Q: Let's take an antibody Fv, a paired heavy-chain and light-chain variable region, against a muconolactone isomerase domain-containing protein from Actinomycetes. The sequence may be only one domain of it.
Target sequence: MADFLVTIDTTGVIALPVDTRVDVIDRERAAGLALIEAGTLKRIWRLPGEKGNVGIWSARDADELHDVLQSLPIFPYARFEVRALATHPLISGDYNFARA
Starting design: VH: EVKLHQSGAELVNPGASVKISCKAPGYNIKIFFMEWVKQRPGHGLEWIGEIIPGVGYINYNEKFKDKATFTADTSSNTAYMQLSSLTSDDSAVYYCAKGDFGYWGQGTTVTVSS VL: DIELTQSPSSMYASLGERVTITCKASQDIHKFINWFQQKPGKSPKTLIYHTDNLEDGVPSRFSGSGSGQDYSLIISSLEFEDMGIYYCLQYFRLPWTFGGGTKLELK

Modelled complex:
């Protein structure tokens, strides 16, 4: 499993006609809660002053992450920025660079 | 690989109920929408509704809200659709599909005897 | 509900012929349209998603185009295995709706 930093710009969702926007948001909220419960979406934050969010996502690889993101109701309307994250030695304990 | 495998054909009496299963190995039903579709000759394809089981999200097409009931067993990665109070109008092939309709089950034929 | 009107409802075509199937929506669907092929006794198979994106494993002779209310599926050179029924689907606004289908038969 790998972690990814995903930033989502939801400006395009807000621009939708109201009936469509309500449907998209309702479905997106359900999808997001399911992802949190499953552990796929580990953490998510609002970005102050911006229309969107940033989160830490867990997937086997980029192909699985793409499958999950493209399944989101907001995917056609939102912009996504993805950065892959590697395990840091301070967390893994595989590298002893802190000495007594 | 995503594969959707549905339960077998059903021959049922009017007024009865039937429950169709859709098993989805390689596809986590907890986090993806599962779609249900009806196909009758002369009526084309009709969207029945969708479910994400992990959070209790269900959305029925208003046309089918009194006919179809969606459930799921996330431990067996299986979604279900129950059709109640069956009439001849319910005789059809029923499909499950992944939320973007990229993958479809093989279909389940339901025949309501007269 | 958004209605999708497919044309023609059926047609005959020869091998190698260019085939065009159209789908007209009752309102702007903003390119949220998929195309499916259904062969006799089989489930639908996605050919094109989001107007013009070819699904993996689908031959390059299939293509899609359109915007607004007007969309097309094009088979550049008809092959024997292309016979069947073709459907469009809009997924812009709930409930999702399908076109009535186009039966494609070999002349």
């Amino acid at each position: 499993m790998a972690d990814f930093l995903v930033t989502i710009d939801t400006t395009g969702v807000i621009a939708l006609p109201v009936d469509t926007r309500v449907d998209v948001i309702d479905r997106e909220r359900a999808a997001g809660l399911a992802l949190i419960e499953a552990g796929t979406l580990k953490r998510i934050w609002r970005l102050p002053g911006e229309k969107g969010n940033v989160g830490i996502w867990s997937a086997r690889d980029a192909d699985e992450l793409h499958d999950v993101l493209q399944s989101l109701p907001i995917f056609p309307y939102a912009r996504f920025e993805v950065r892959a994250l590697a395990t840091h030695p301070l967390i893994s304990g595989d590298y002893n660079f802190a000495r007594a | 690989e995503v594969k959707l495998h549905q339960s077998g054909a059903e021959l049922v009496n009017p007024g009865a109920s039937v429950k169709i299963s859709c098993k989805a190995p390689g596809y986590n039903i907890k986090i993806f929408f599962m779609e249900w579709v009806k196909q009758r000759p002369g009526h084309g394809l009709e969207w029945i509704g969708e479910i994400i089981p992990g959070v209790g999200y269900i959305n029925y097409n208003e046309k089918f809200k009194d006919k179809a009931t969606f459930t799921a067993d996330t431990s067996s990665n299986t979604a279900y659709m129950q059709l109640s109070s069956l009439t001849s109008d319910d005789s059809a092939v029923y499909y499950c599909a992944k939320g973007d309709f990229g993958y479809w089950g093989q279909g389940t034929t339901v025949t309501v005897s007269s | 509900d958004i209605e999708l009107t497919q044309s023609p409802s059926s047609m005959y075509a020869s091998l190698g012929e260019r085939v065009t199937i159209t789908c007209k929506a009752s309102q702007d669907i903003h390119k949220f349209i998929n195309w499916f092929q259904q062969k006799p006794g089989k489930s639908p198979k996605t050919l094109i998603y989001h107007t013009d994106n070819l699904e993996d494993g689908v031959p390059s002779r299939f293509s899609g185009s359109g915007s607004g209310q007007d969309y097309s599926l094009i088979i550049s050179s008809l092959e024997f295995e292309d016979m069947g029924i073709y459907y469009c689907l809009q997924y812009f606004r709930l409930p999702w709706t399908f076109g009535g289908g186009t039966k494609l038969e070999l002349k």
How does this design sit on the target?

A: Numbering simply runs along each chain as shown. The heavy chain covers much of a helical surface. In its first CDR, I31 rests against target L35, F32 against D67, V68 and S71, and F33 against R27, A31 and P73. In its second CDR, E50 forms a salt bridge with R27, while I52, V55 and Y57 lie over a patch containing A30, A31, L33 and A34. K98, in the third, pairs with D67. On the light chain, F32 meets P76 and Y77, F92 meets T20, L94 meets D23 and R27, and W96 meets R27. All of this, like every effect discussed below, comes from computed structures and a computed judgement of the interface, not from measurement.

Q: Start with heavy-chain F33→L. Does this candidate bind the target more or less avidly than the current lead, the starting design?

A: Far less avidly, by prediction, so F33 stays. This CDR1 phenylalanine touches R27, A31 and P73 on the target. With leucine there, the model no longer places the residue reliably. Leucine is smaller and lacks an aromatic ring, which probably leaves this spot poorly filled.

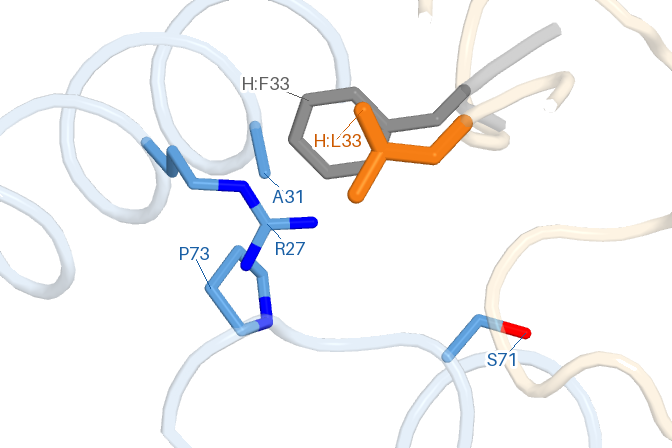
Heavy-chain F33→L, drawn with target residues R27, A31, S71 and P73; the old side chain is gray, the new one orange and the target blue. Throughout, dashed lines are the polar contacts of just the one model drawn; a bond that most other predictions lack is treated as absent in the text.

Q: What does light-chain W96→P do to the interaction with the target?

A: Nothing notable is predicted; the interaction holds, and the lead is unchanged. W96, in the light chain's CDR3, lies against target R27, and proline loses that contact. Meanwhile heavy-chain E35 gains a salt bridge with R27. That new charge pairing may make up for the missing tryptophan.

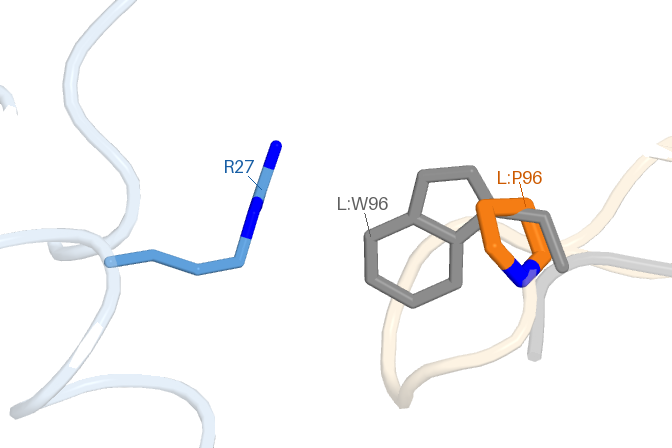
Light-chain W96→P beside target residue R27.

Q: Is heavy-chain I52→L better, worse or the same as the current lead for binding the target?

A: Better, the model says, and it becomes the current lead. Both I52 and L52, in CDR2, cover target A30 and A31, but leucine also reaches A34. The two side chains are equally greasy and differ only in shape, so leucine's may simply suit this alanine surface better. Nearby, Y57 gains a hydrogen bond to D26 and contacts with D26 and R27, while F33 loses its contact with A31.

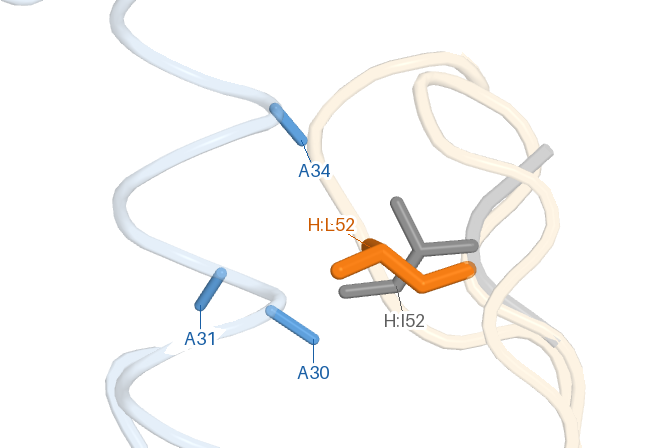
Heavy-chain I52→L over target residues A30, A31 and A34.

Q: Now three heavy-chain mutations together: F32→Y + Y57→K + I58→T. Are they neutral as far as binding goes?

A: No, they are predicted to be beneficial, and all three are carried forward. Y32 keeps the contacts of F32 with target D67, V68 and S71 and adds a hydrogen bond to D67. K57 replaces tyrosine's hydrogen bond to D26 with a salt bridge and still touches A30, though it gives up R27. Position 58 has no steady target contact either way, and F33 loses its contact with P73. The new polar and charged links to two acidic residues probably help, but the trial can't divide the credit.

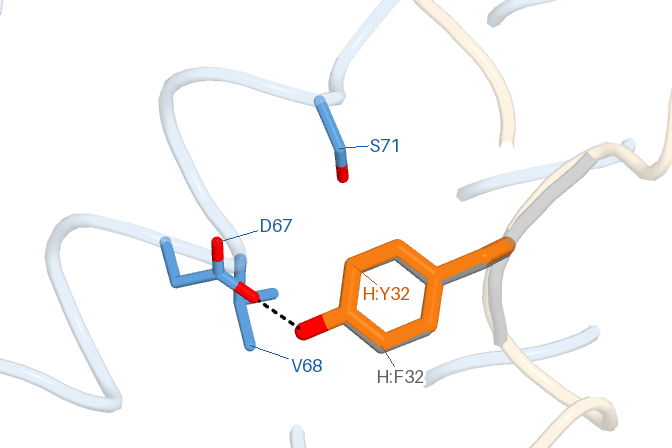
Heavy-chain F32→Y near target residues D67, V68 and S71.

Q: Next, heavy-chain L52→P + heavy-chain G54→R + light-chain R93→D. Does this candidate bind more or less avidly?

A: Much less avidly, according to the prediction, and none of the three is kept. Before the change, L52 covers A30, A31 and A34, G54 only grazes target E37, and light-chain R93 forms a salt bridge with D19. Afterwards none of the three new residues has a dependable position. Aspartate at 93 would put negative charge near acidic D19, a likely source of repulsion, but the damage can't be assigned to any one mutation.

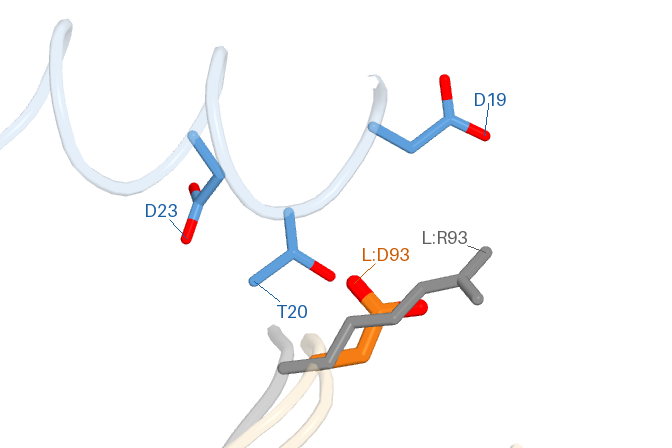
Light-chain R93→D near target residues D19, T20 and D23.

Q: What does heavy-chain Y32→G do to the interaction?

A: It loosens it severely in the prediction, so Y32 remains. The tyrosine had a hydrogen bond to target D67 and contacts with D67, V68 and S71. Glycine has no side chain to supply any of these, which likely explains the loss; the model can't settle on a position for it.

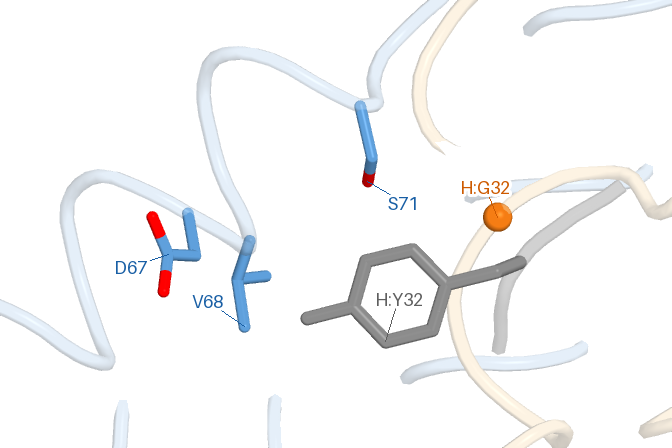
Heavy-chain Y32→G near target residues D67, V68 and S71.

Q: And heavy-chain Y32→H: better, worse or the same?

A: Worse, as modelled, though not as drastically as glycine, and the lead stands. Histidine still touches D67 and forms a hydrogen bond to S71, but the bond to D67 and the contact with V68 are gone. On the light chain, F92 picks up P17 and L94 gains a hydrogen bond to D23 through its backbone. Histidine's smaller ring probably covers this part of the target less fully, and the light-chain gains don't offset that.

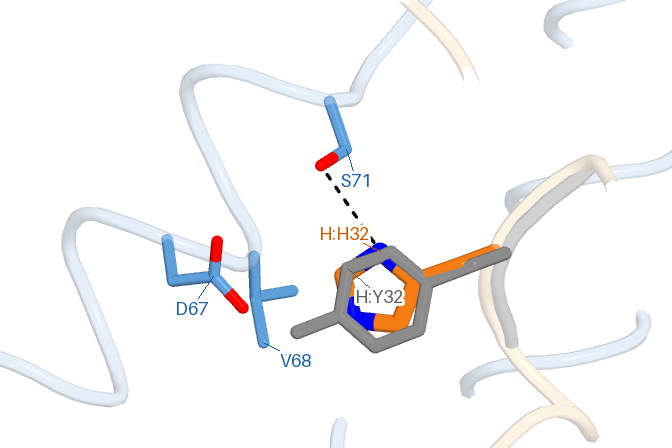
Heavy-chain Y32→H near target residues D67, V68 and S71.

Q: Is the pair heavy-chain K30→A + light-chain H30→N a neutral change?

A: No, it's predicted to be beneficial, and both mutations join the current lead. The contacts say little about why. Heavy-chain residue 30, in CDR1, just grazes target A34 as lysine or alanine. Light-chain residue 30, also in CDR1, goes from no steady contact to a marginal one with Y77. Neither difference accounts for the gain, and the two mutations aren't separated.

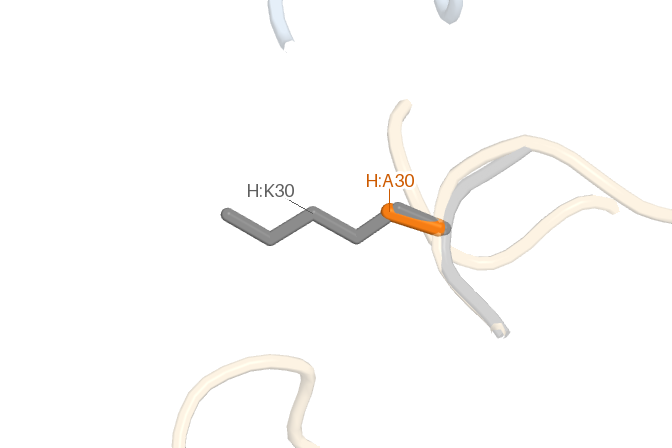
Heavy-chain K30→A, with no target residue close enough to be drawn.

Q: Three light-chain mutations next: K31→R + F32→V + R93→S. Does this candidate bind more or less avidly than the current lead?

A: More avidly, by prediction, so all three are carried forward. Residue 31 has no steady target contact before or after. V32 still meets P76 and Y77, as the phenylalanine did. S93 gives up the arginine's salt bridge with D19, yet neighbouring F92 now also reaches L16 and Y77. That wider greasy contact may outweigh the lost charge pair, although the mutations were only tried together.

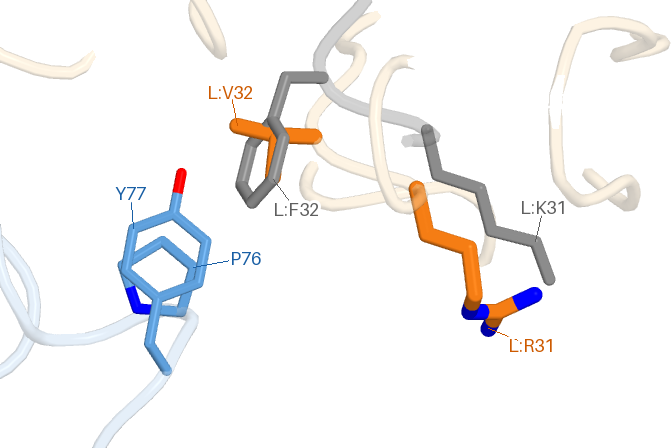
Light-chain K31→R and F32→V near target residues P76 and Y77.

Q: What do heavy-chain F33→L + heavy-chain K57→L + light-chain Y49→E do to the interaction?

A: They are predicted to loosen it badly, and the lead keeps its own residues. L33 makes only marginal contact with target R27 and P73, where F33 sat firmly against R27. L57 still covers A30 but can't form the lysine's salt bridge with D26. Light-chain Y49, a framework residue, only grazed Q70, and glutamate doesn't touch the target steadily. The loss of an aromatic ring at 33 is a likely contributor, since F33→L also did great harm alone, but the shares of the other two are unknown.

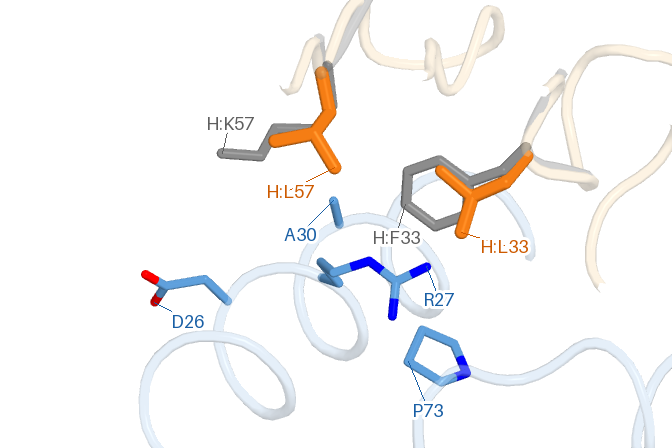
Heavy-chain F33→L and K57→L near target residues D26, R27, A30 and P73.

Q: Back to light-chain position 96, this time W96→F. Better, worse or the same?

A: About the same, the model suggests, so tryptophan stays. Phenylalanine lies against target R27 just as tryptophan does. One aromatic ring seems able to stand in for the other here, and even proline was tolerated earlier.

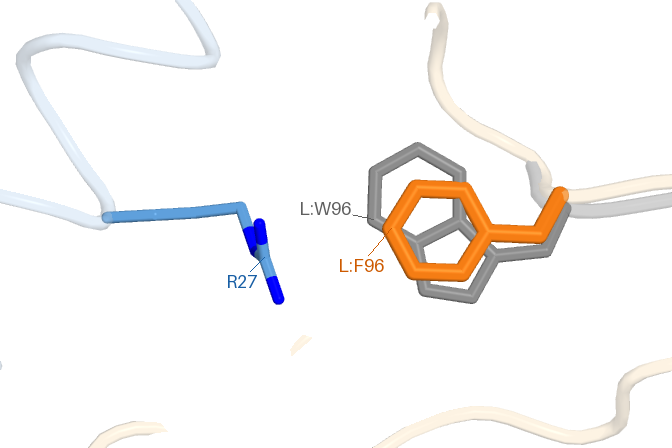
Light-chain W96→F beside target residue R27.

Q: Are heavy-chain E50→Q + G54→E + K57→R, all in CDR2, neutral for binding?

A: No, they are predicted to be strongly detrimental, and all are dropped. The lead has E50 in a salt bridge with target R27, K57 in another with D26, and G54 just grazing A34 and E37. None of the three replacements is placed with confidence. Glutamine is uncharged and can't keep the salt bridge to R27, which is a plausible part of the cost, while glutamate at 54 also brings negative charge towards E37. The trial doesn't separate them.

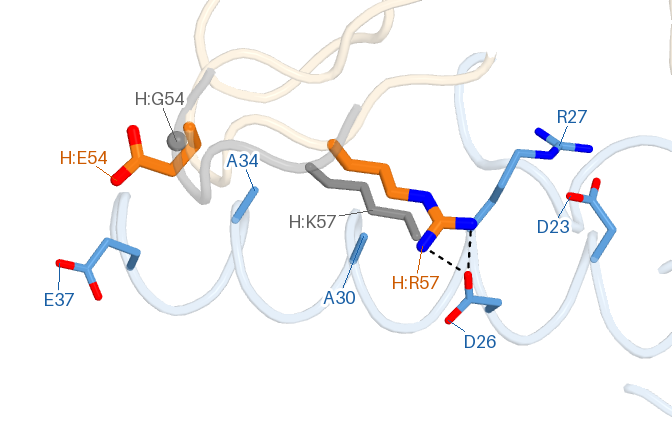
Heavy-chain G54→E and K57→R near target residues D23, D26, R27, A30, A34 and E37.

Q: Try heavy-chain K57→Y + heavy-chain D100→Q + light-chain V32→A. More or less avid?

A: Equally avid, or nearly so, in the prediction, and the lead is unchanged. Y57 trades the salt bridge with D26 for a hydrogen bond and adds contact with D26 and R27 while keeping A30. Q100, in the heavy chain's CDR3, uses its side chain to hydrogen-bond the backbone of target Q70, which D100 only grazed. A32 keeps just a marginal contact with Y77, and F33 regains P73. Gains and losses may roughly cancel.

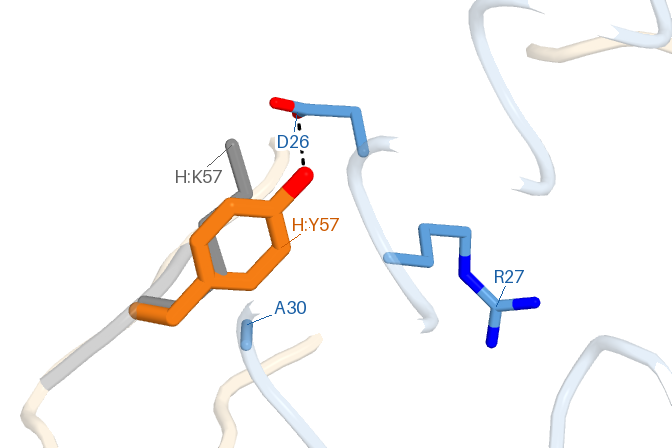
Heavy-chain K57→Y near target residues D26, R27 and A30.

Q: What do heavy-chain I31→E + light-chain F92→K do to the interaction?

A: They weaken it greatly, by prediction, and neither is kept. I31 lies against target L35, and F92 against L16, T20 and Y77. The model finds no reliable place for either replacement. Putting charged side chains where greasy ones met largely greasy surface is a likely problem, but which of the two matters more isn't shown.

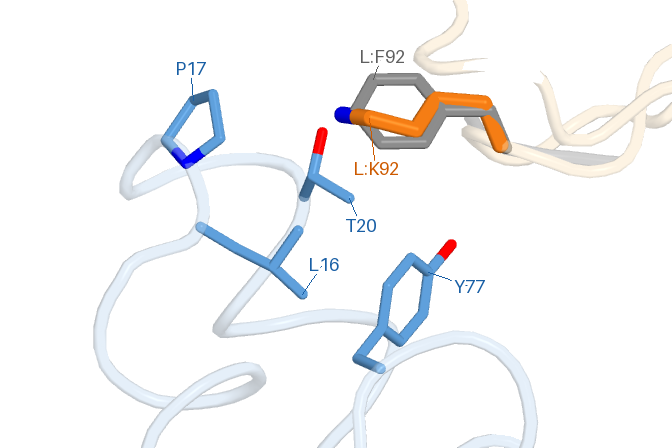
Light-chain F92→K, laid onto the earlier design's pose, near target residues L16, P17, T20 and Y77.

Q: Is heavy-chain A30→K + light-chain I29→V + light-chain N30→G better, worse or the same?

A: Much the same, as computed, so the lead keeps its residues. Heavy-chain residue 30 grazes A34 whether alanine or lysine, and light-chain residue 29 has no steady target contact in either form. Light-chain N30 only skimmed L16 and Y77, and glycine loses even that. With so little contact at stake, a small effect is unsurprising.

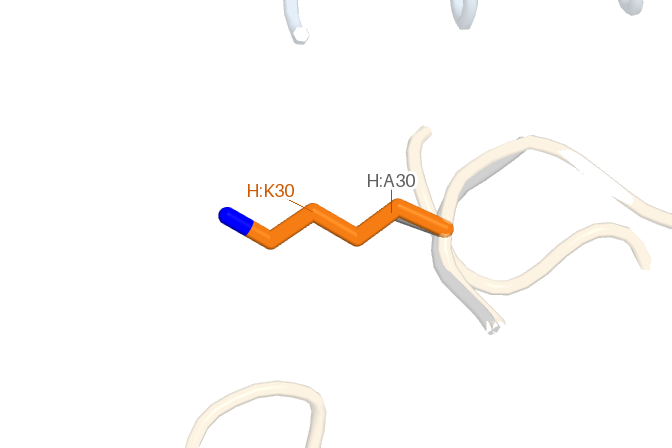
Heavy-chain A30→K, with no target residue close enough to be drawn.

Q: Are heavy-chain D100→Q + light-chain Y91→N + light-chain F92→W neutral together?

A: Yes, roughly neutral in the prediction, and the lead stands. W92 keeps L16, T20 and Y77 and adds P17. Q100's side chain hydrogen-bonds the backbone of target S71 and touches that residue, while N91 loses a marginal contact with Y77. The larger aromatic ring evidently fits at 92, but the extra contacts bring no predicted gain.

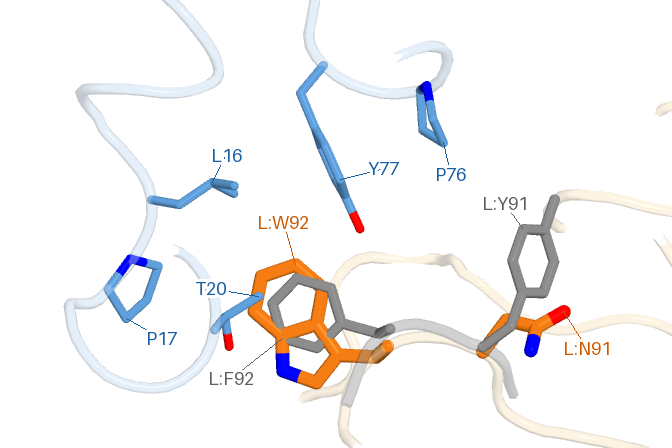
Light-chain Y91→N and F92→W near target residues L16, P17, T20, P76 and Y77.

Q: Finally, light-chain F92→N by itself. Does it bind more or less avidly?

A: About equally, the model indicates, and F92 is retained. Asparagine gives up the contacts with L16 and T20 and forms a hydrogen bond to Y77 instead, while neighbouring S93 gains one to T20. These polar links may compensate for the lost greasy contact.

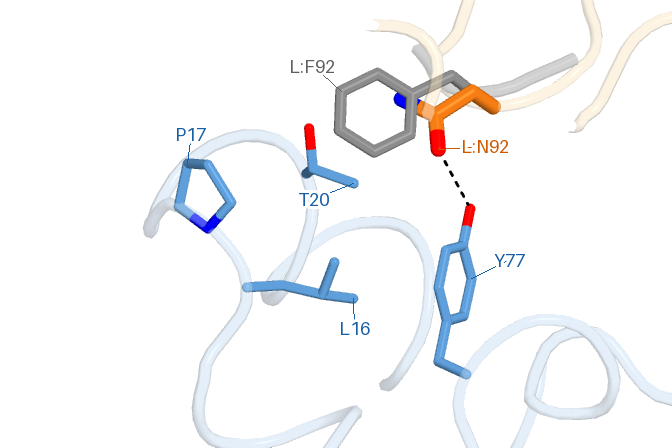
Light-chain F92→N near target residues L16, P17, T20 and Y77.

Q: Which design comes out on top, then?

A: The one that has led since light-chain K31→R + F32→V + R93→S. It also carries heavy-chain K30→A, F32→Y, I52→L, Y57→K and I58→T, and light-chain H30→N. It is predicted to be far better than the starting design, with a confidently modelled interface; whether it really binds is unknown.
Final design: VH: EVKLHQSGAELVNPGASVKISCKAPGYNIAIYFMEWVKQRPGHGLEWIGEILPGVGKTNYNEKFKDKATFTADTSSNTAYMQLSSLTSDDSAVYYCAKGDFGYWGQGTTVTVSS VL: DIELTQSPSSMYASLGERVTITCKASQDINRVINWFQQKPGKSPKTLIYHTDNLEDGVPSRFSGSGSGQDYSLIISSLEFEDMGIYYCLQYFSLPWTFGGGTKLELK

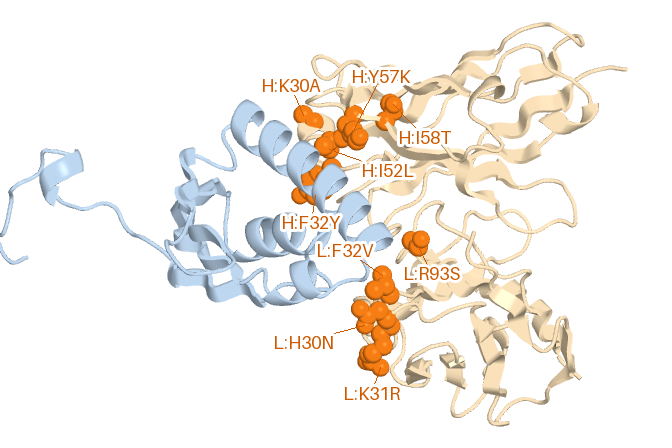
The whole final complex, target pale blue and binder pale orange, with side chains that differ from the start as orange spheres.

Q: So what does this target want from a binder?

A: The predictions favor a heavy chain that does most of the work. Position 33 wants phenylalanine beside R27; leucine fails alone and in company. Position 32 wants tyrosine, facing D67, V68 and S71; histidine is worse and glycine far worse. Position 52 favors leucine over the alanine patch, and proline there is suspect, though it was tried only in a group. Position 57 suits lysine or tyrosine, both of which engage D26 and A30.

Keeping E50 opposite R27 and greasy I31 against L35 looks prudent, but their replacements were tested only alongside others. V55 and K98 also make contacts, with the alanine patch and D67, and were never varied.

The light chain is more forgiving. Position 96 accepts tryptophan, phenylalanine or proline, and 92 accepts phenylalanine or asparagine, with tryptophan tolerated in a group. Small, greasy valine serves at 32. Avoid assuming that every salt bridge pays: the one from R93 to D19 disappeared in a candidate that improved. Above all, avoid trimming the aromatic side chains at heavy-chain 32 and 33, and be wary of adding negative charge near D19 or E37, a caution that rests on grouped mutations only.